# Side-chain replacements in a minibinder against a DUF7736 domain-containing protein

Target, a DUF7736 domain-containing protein (possibly one domain of it): MSEEMTQMPFETHGVLSATTGILMGDILALYHVVSYLLDRPAYTHELVHYGKGVRAALLTCHPELPSEATSENWKQVRDREIQKWGDTMELDPALKGVLADDKDPVSTLREMGFGGAVITVDLKLS

Starting binder, 66 residues: RRRFRRRPIQKQRLVIRMINEDGRRGFLIFVAVGFEDEREERSLELFAYKEIDGRRRLIARYPFRF

Predicted starting complex, target first:
Amino acid sequence: MSEEMTQMPFETHGVLSATTGILMGDILALYHVVSYLLDRPAYTHELVHYGKGVRAALLTCHPELPSEATSENWKQVRDREIQKWGDTMELDPALKGVLADDKDPVSTLREMGFGGAVITVDLKLS
Amino acid sequence: RRRFRRRPIQKQRLVIRMINEDGRRGFLIFVAVGFEDEREERSLELFAYKEIDGRRRLIARYPFRF
């Protein structure tokens, strides 16, 4: 039986961005969190598609994390949680792939209302 | 009227080559944009564009409300 809790630490601000809906740091940290819950690299549109499920799963496994922040207090919330957990934190291993399904990123485009036929998918980060 | 404009502070882009429903080739482009306004309020929105014949059109926006 494995005793590993997680394979990789997560930027605390990225976890908080997912639980509060306020962008608290680099967007890529948010992708990392979403990718963990999908057990594969997340694509940009999937942040929207899976966002509510990601927040709900995170708060179920880590109910001590803040569920809200405001424009007036988000820095205080971020700094408080970093002081508590560190710049990085572990996520419950039960979250790995908790939202995984048989759908690929292309299939979710149709559910979001985008028609047509996909030829290729290129991920560009800037 | 619009006194407190937000500004983009970070963008992450996904580009998808596709054949539109009318048979023309083009791109579907998703951009996640982090914004900050003058009061340092941050928001994250996703923008979807379709680009046909070099012309990019906004076809959807999604505020991120996790």
């Amino acid at each position: 039986m494995s005793e590993e809790m997680t394979q990789m630490p997560f930027e605390t601000h990225g976890v908080l961005s997912a639980t509060t809906g306020i962008l608290m740091g680099d967007i890529l940290a948010l992708y990392h969190v979403v990718s963990y819950l999908l057990d594969r690299p997340a694509y940009t549109h999937e942040l929207v598609h899976y966002g509510k499920g990601v927040r709900a799963a995170l708060l179920t496994c880590h109910p001590e994390l803040p569920s809200e922040a405001t424009s007036e207090n988000w820095k205080q919330v971020r700094d408080r949680e970093i002081q508590k957990w560190g710049d990085t934190m572990e996520l419950d291993p039960a979250l790995k792939g908790v939202l995984a399904d048989d759908k690929d990123p292309v299939s979710t485009l149709r559910e979001m209302g985008f028609g047509g036929a996909v030829i290729t998918v290129d991920l560009k980060l800037s | 009227r619009r006194r407190f404009r937000r500004r983009p502070i970070q963008k992450q882009r996904l580009v998808i080559r596709m054949i539109n429903e009318d048979g023309r080739r083009g791109f579907l482009i998703f951009v996640a944009v982090g914004f900050e306004d003058e009061r340092e309020e941050r928001s994250l929105e996703l923008f979807a564009y379709k680009e046909i014949d070099g012309r990019r059109r906004l076809i959807a926006r999604y505020p991120f409300r996790f």

The binder began with four strands and a terminal loop laid against the target. Strand 1 paired backbone to backbone with the target strand around Ala117 to Thr120. Strands 2 to 4 covered a largely nonpolar surface that included target Thr44, Val48, Leu109 and Phe114, while strand 3 also reached target Ser71, Trp74 and Lys75. In the terminal loop, binder Phe64 and Phe66 rested against target helices.

All structures and effects on binding described here came from computation, not from experiment. Each design was made from and compared with the parent, the best design up to that point.

## 1. Ile19Val + Ile59Pro + Phe64Leu

This design ranked lower than the parent. Binder Ile19 in strand 1 had touched target Ile119, Ile59 in strand 4 had touched target Phe114, and loop residue Phe64 had covered target Leu47 and Val48. The new complex could not be modelled reliably. Smaller side chains or a strand-disrupting proline could each have been responsible.

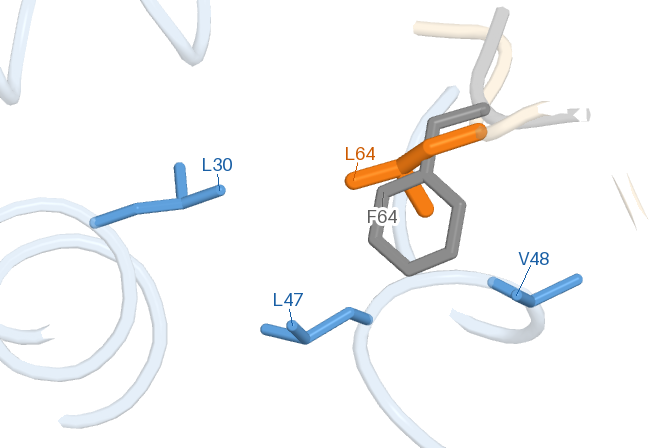
Phe64Leu near target Leu30, Leu47 and Val48, with the old side chain gray, the new one orange and target residues blue. In every panel, a dashed line is a polar contact in that particular model; a bond that most other predictions lack is treated as absent in the text.

## 2. Glu41Arg

Glu41Arg came out ahead in the prediction and was carried forward. At this strand 3 position, glutamate had touched target Ser71, whereas arginine also reached target Glu72. A positive side chain probably suited that acidic neighbour better. Next door, binder Arg42 gained a hydrogen bond to the backbone of target Leu23.

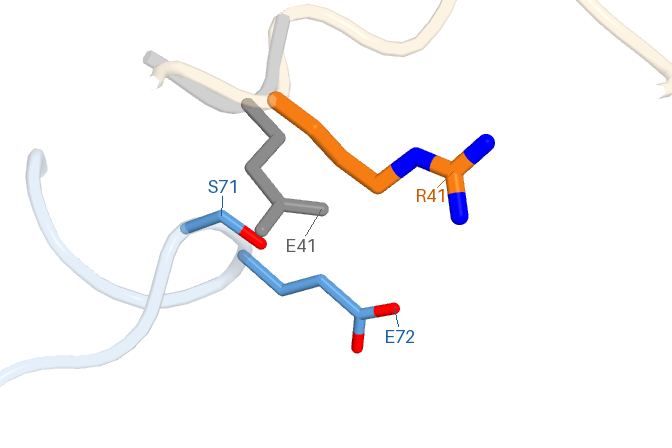
Glu41Arg beside target Ser71 and Glu72.

## 3. Gln10Glu + Gln12Lys

These strand 1 replacements were expected to hurt binding. Binder Gln10 had hydrogen-bonded to the backbone of target Gly25 and Ile27. Glutamate kept only the latter bond and put a negative charge near target Asp26. Binder Lys12 extended its position's contact from target Tyr31 to Ile27 and Leu28. Repulsion was a plausible cause, as was a charge among nonpolar residues.

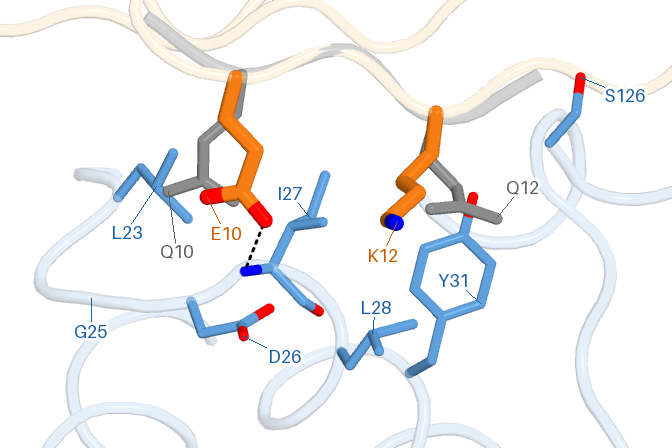
Gln10Glu + Gln12Lys with target Gly25, Asp26, Ile27, Leu28 and Tyr31.

## 4. Gln12Met + Leu28Met + Arg42Trp

The prediction put this combination far behind, without a dependable structure. In the parent, Gln12 touched target Tyr31, Leu28 in strand 2 lay against target Leu109 and Phe114, and Arg42 bonded to the target backbone while leaning on target Trp74. The loss could not be assigned to any one site.

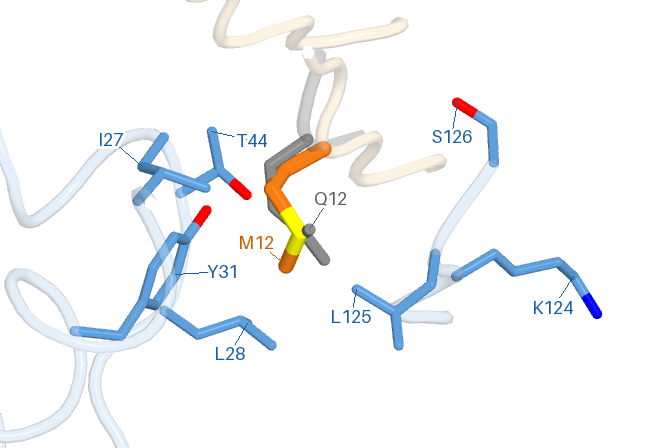
Gln12Met near target Ile27, Leu28 and Tyr31.

## 5. Gln10Lys + Val15His

This strand 1 pair ranked lower. Binder Lys10 formed a salt bridge with target Asp26 but gave up glutamine's hydrogen bonds to the target backbone. Binder His15 paired through its backbone with target Asp122, which valine had only grazed. Taken with design 3, this suggested that neutral glutamine suited position 10 better than either charge, although neither replacement was tested alone.

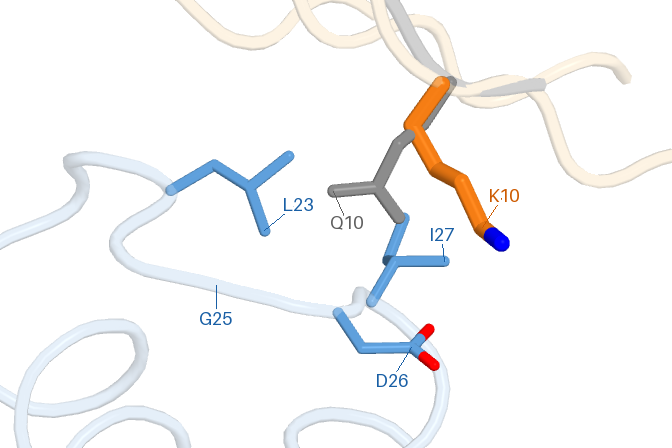
Gln10Lys beside target Gly25, Asp26 and Ile27.

## 6. Arg13Gln + Phe30Met + Arg42Leu

Together these were expected to hurt badly, and the binder's placement became uncertain. Binder Arg13 in strand 1 had made little contact, but Phe30 in strand 2 had bridged target Thr44, His45, Leu109 and Phe114. Methionine may have filled that space poorly, and leucine at 42 could not supply arginine's side-chain hydrogen bond.

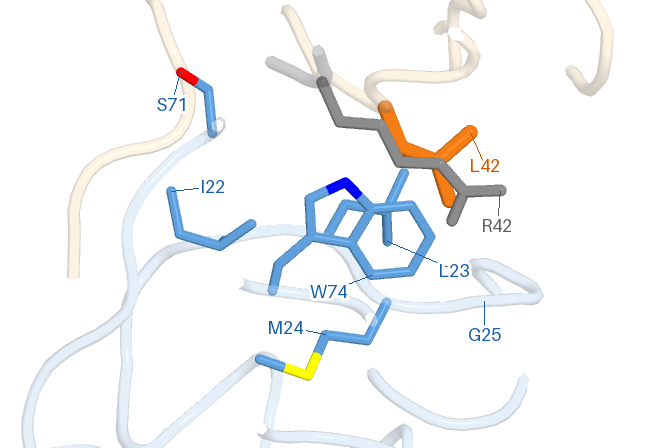
Arg42Leu near target Leu23, Ser71 and Trp74.

## 7. Arg13Leu + Phe30Tyr + Arg42Glu

A different set at the same positions also ranked far lower and gave no trustworthy complex. Binder Tyr30 added a hydroxyl at a mostly nonpolar site, and Glu42 replaced a hydrogen-bond donor with an acceptor. Either might have mattered more than the peripheral replacement at 13.

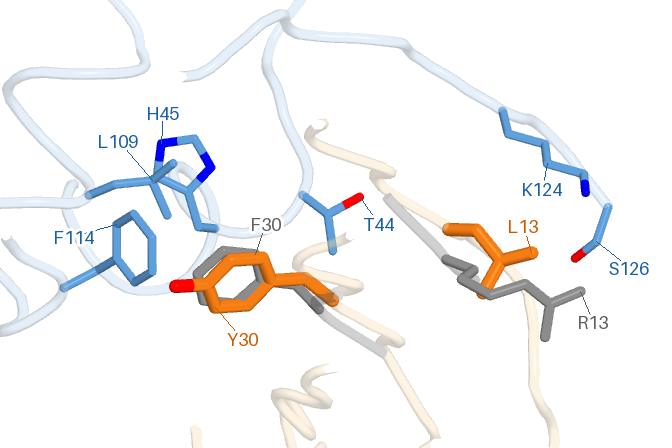
Phe30Tyr + Arg13Leu with target Thr44, His45, Leu109, Phe114 and Ser126.

## 8. Leu14Asp

Leu14Asp ranked about level with the parent and was not retained. Like leucine, the strand 1 aspartate touched target Tyr43 and Thr44, and it added hydrogen bonds to the side chain and backbone of that threonine. These may have just repaid the cost of taking a carboxylate out of water.

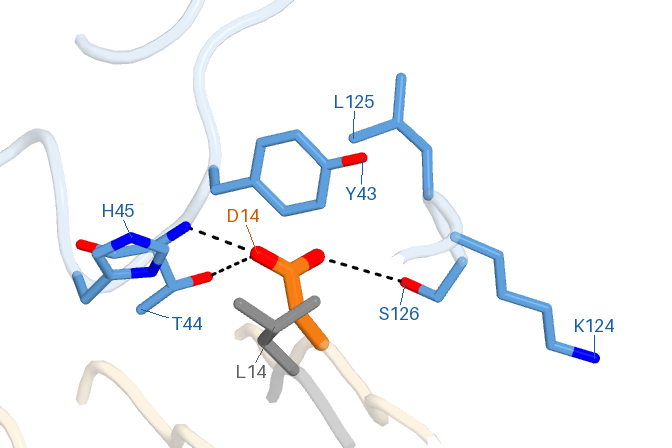
Leu14Asp beside target Tyr43, Thr44 and His45.

## 9. Val31Asp + Phe64Trp

The prediction was essentially unchanged by this pair, so the parent stayed. Binder position 31, in strand 2, only brushed target Thr44 with either side chain. Binder Trp64 kept contact with target Leu47 and exchanged target Val48 for Gly21 and Leu30. The site appeared to accommodate a larger ring without clearly rewarding it.

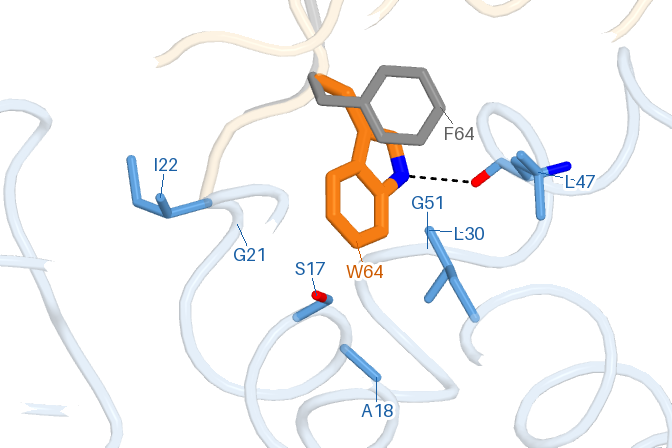
Phe64Trp among target Gly21, Leu30 and Leu47.

## 10. Gln10Tyr + Arg13Leu + Leu28Val

This design came out far behind in the prediction, and its contacts could not be read with confidence. A bulky tyrosine may have disrupted the bonds from binder Gln10 to the target backbone, while valine at 28 may have been too short to reach target Leu109 and Phe114. A contribution from position 13 could not be excluded.

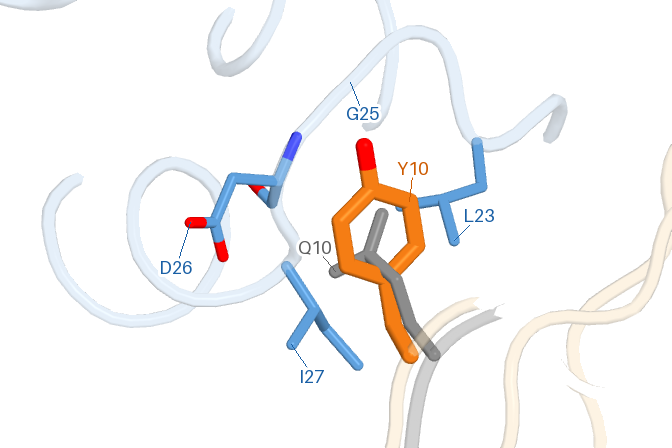
Gln10Tyr near target Gly25, Asp26 and Ile27.

## 11. Gln12Leu + Glu40Asp + Phe64Trp

These replacements ranked lower. Binder Leu12 kept target Tyr31 and added target Ile27, Leu28 and Ser126. Binder Asp40, in strand 3, preserved the salt bridge to target Lys75, and Trp64 on the binder sat as in design 9. The contacts offered no clear explanation for the decline.

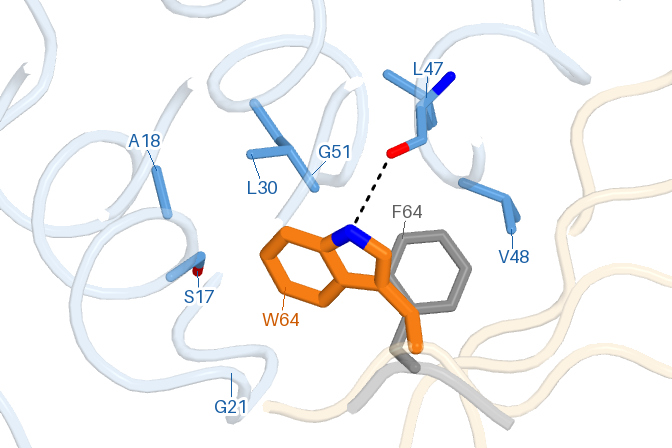
Phe64Trp with target Gly21, Leu30, Leu47 and Val48.

## 12. Ile16Val + Arg41Trp + Phe66Tyr

This combination was expected to hurt. Binder Val16 in strand 1 kept target Leu109 but lost target Leu123, and Trp41 left target Glu72 for Ile22 and Thr70. Binder Tyr66 stayed against target Ala18, Gly51 and Arg55 and added a hydrogen bond to the backbone of target Leu47. Given design 2, removal of the arginine was a reasonable suspect.

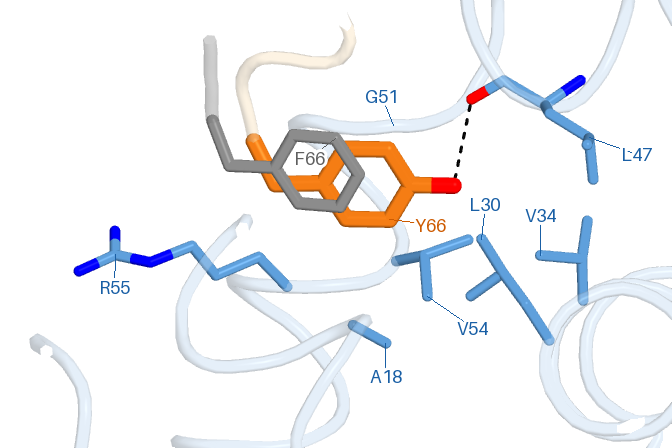
Phe66Tyr among target Ala18, Leu47, Gly51 and Arg55.

## 13. Glu40Arg + Arg42Ile + Leu44Ile

With these strand 3 replacements the design ranked far lower, and no reliable arrangement emerged. Binder Arg40 put a positive charge where glutamate had paired with target Lys75, Ile42 lacked a side-chain donor, and Ile44 reshaped a residue that had touched target Leu23. Their effects could not be separated.

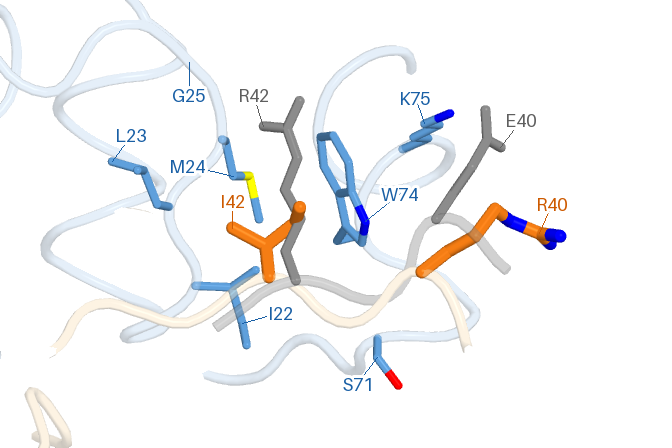
Arg42Ile + Glu40Arg near target Leu23, Ser71, Trp74 and Lys75.

## 14. Glu21Thr + Leu28Glu

This pair fell far behind in the prediction. Binder loop position 21 lost its hold on target Gly116 and Ala117. Binder Glu28 still touched target Phe114 and bonded to the backbone of target Gly115, but it no longer met target Leu109. A charge on this nonpolar patch was probably costly, though the loop may also have contributed.

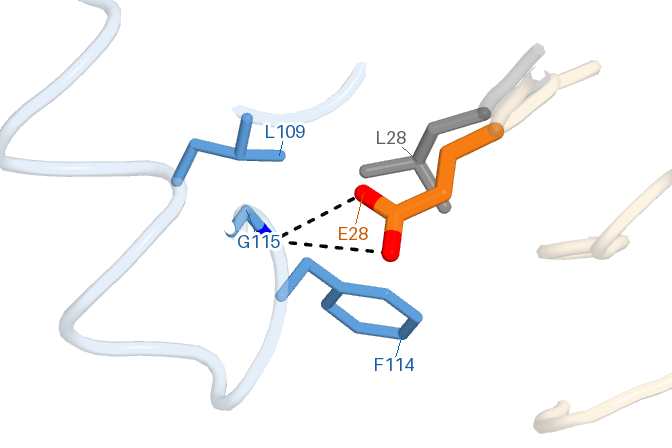
Leu28Glu beside target Leu109, Phe114 and Gly115.

## 15. Arg42Phe

Arg42Phe alone ranked far lower. The ring lay against target Leu23, Met24 and Trp74, but the hydrogen bond to the target Leu23 backbone and the backbone pairing with target Ser71 both disappeared. Binder Arg41 also lost target Glu72. Nonpolar contact apparently could not replace arginine's polar anchoring, consistent with the large drops in designs 4, 6, 7 and 13.

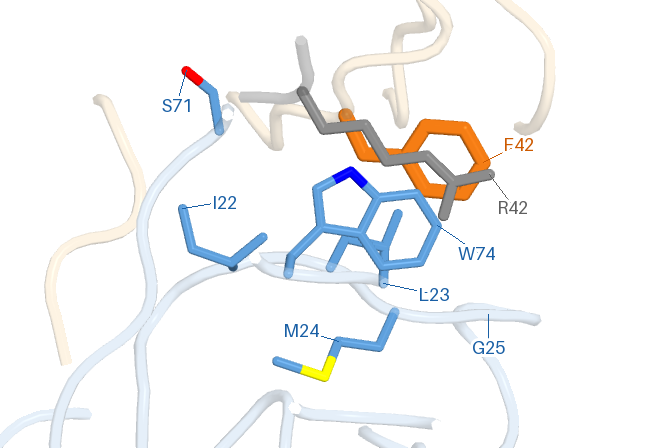
Arg42Phe with target Leu23, Met24, Ser71 and Trp74.

## 16. Leu14Asp + Ile16Leu + Val31Asp

This set was expected to help, and it became the parent. Binder Asp14 again hydrogen-bonded to target Thr44, Leu16 shifted from target Leu109 and Leu123 to Tyr43, and binder Asp31 remained marginal. Both aspartates had appeared in level designs, which pointed to Leu16 or to the combination. Perhaps this leucine took over the tyrosine contact vacated by position 14.

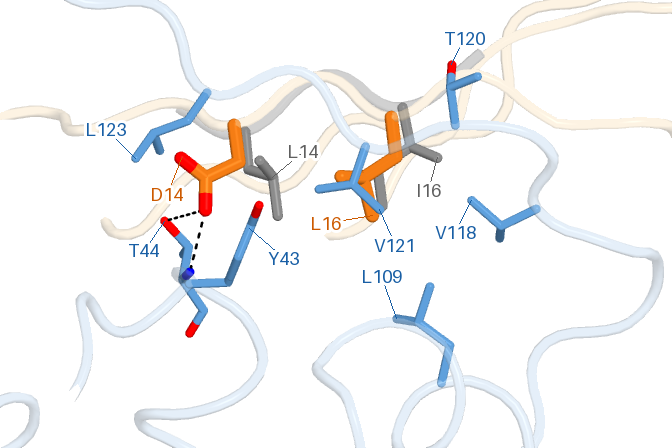
Ile16Leu + Leu14Asp near target Tyr43, Thr44, Leu109 and Leu123.

## 17. Glu40Ser

Glu40Ser made little predicted difference and was not carried forward. Serine lost the salt bridge to target Lys75 but kept the hydrogen bond from its own backbone to target Trp74. The salt bridge therefore seemed dispensable, as ion pairs exposed to water often are.

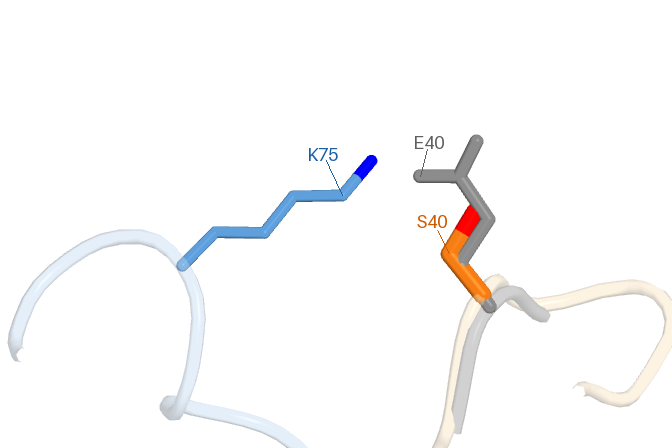
Glu40Ser beside target Lys75.

## 18. Ala32Tyr + Tyr62Leu

These replacements were expected to hurt considerably. Binder Tyr32, in strand 2, pressed against target Ile27, Thr44, Leu47 and Val48, where alanine had hardly reached the surface. Binder Leu62, in strand 4, largely withdrew from target Val48, Met112 and Phe114. Crowding at 32, lost aromatic coverage at 62, or both could have caused the drop.

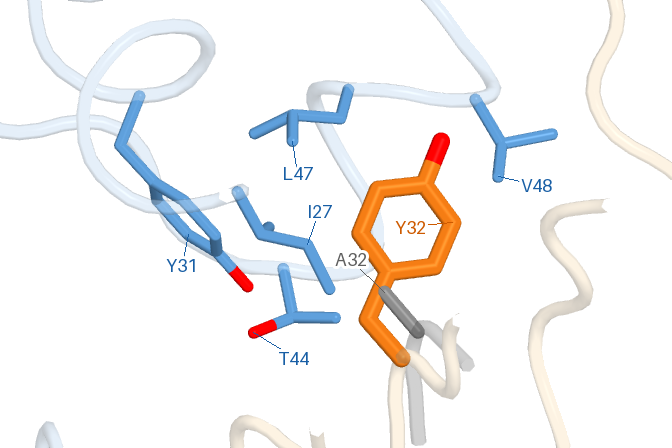
Ala32Tyr among target Ile27, Thr44, Leu47 and Val48.

## 19. Leu46Ile + Arg65Gly

This pair ranked higher and was kept. Binder Ile46 in strand 3 retained target Thr44 and Val48 but left target His45. At loop position 65, arginine had skimmed target Lys52, whereas glycine skimmed target Gly21. The flanking rings shifted, with binder Phe64 gaining target Gly21 and Leu30 and binder Phe66 gaining target Thr20, each at the expense of earlier contacts. A more flexible loop, less charge repulsion or isoleucine's preference for strands may have helped.

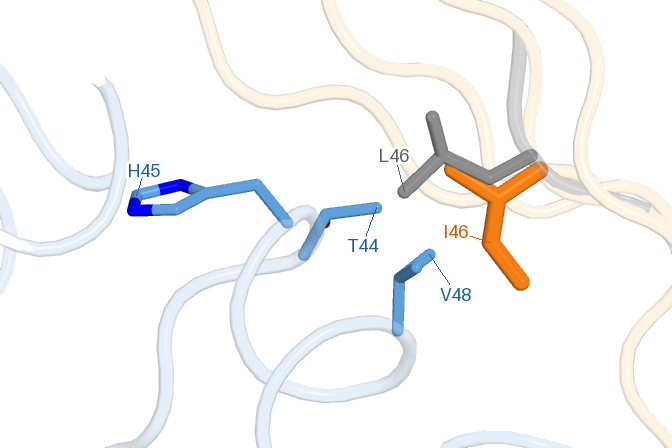
Leu46Ile beside target Thr44, His45 and Val48.

## What the target wanted from a binder

Design 19 was the best overall and ranked far higher than the start. It carried Leu14Asp + Ile16Leu + Val31Asp + Glu41Arg + Leu46Ile + Arg65Gly, and its interface was predicted with confidence.

Final binder: RRRFRRRPIQKQRDVLRMINEDGRRGFLIFDAVGFEDERERRSLEIFAYKEIDGRRRLIARYPFGF

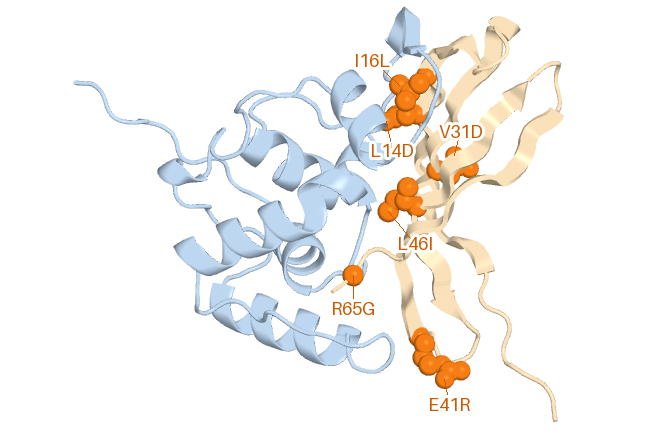
The whole final complex, with the target pale blue, the binder pale orange and side chains that differ from the start as orange spheres.

The predictions most clearly favored arginine at binder positions 41 and 42, the first beside target Glu72 and the second bonded to the target Leu23 backbone. On the less direct evidence of combined replacements, they favored nonpolar or aromatic side chains at binder Leu28, Phe30, Ile46 and Tyr62, over the surface around target Thr44, Val48 and Phe114. The best design also kept rings at binder 64 and 66, with glycine between them.

Along strand 1, the favored arrangement combined neutral Gln10, Asp14 together with Leu16, and backbone pairing through positions 17 and 19. Position 40 tolerated the loss of its charge. The predictions argued most firmly against replacing binder Arg42, and more tentatively against charge at 10 or 28, bulk at 32 and loss of the rings at 30 or 62.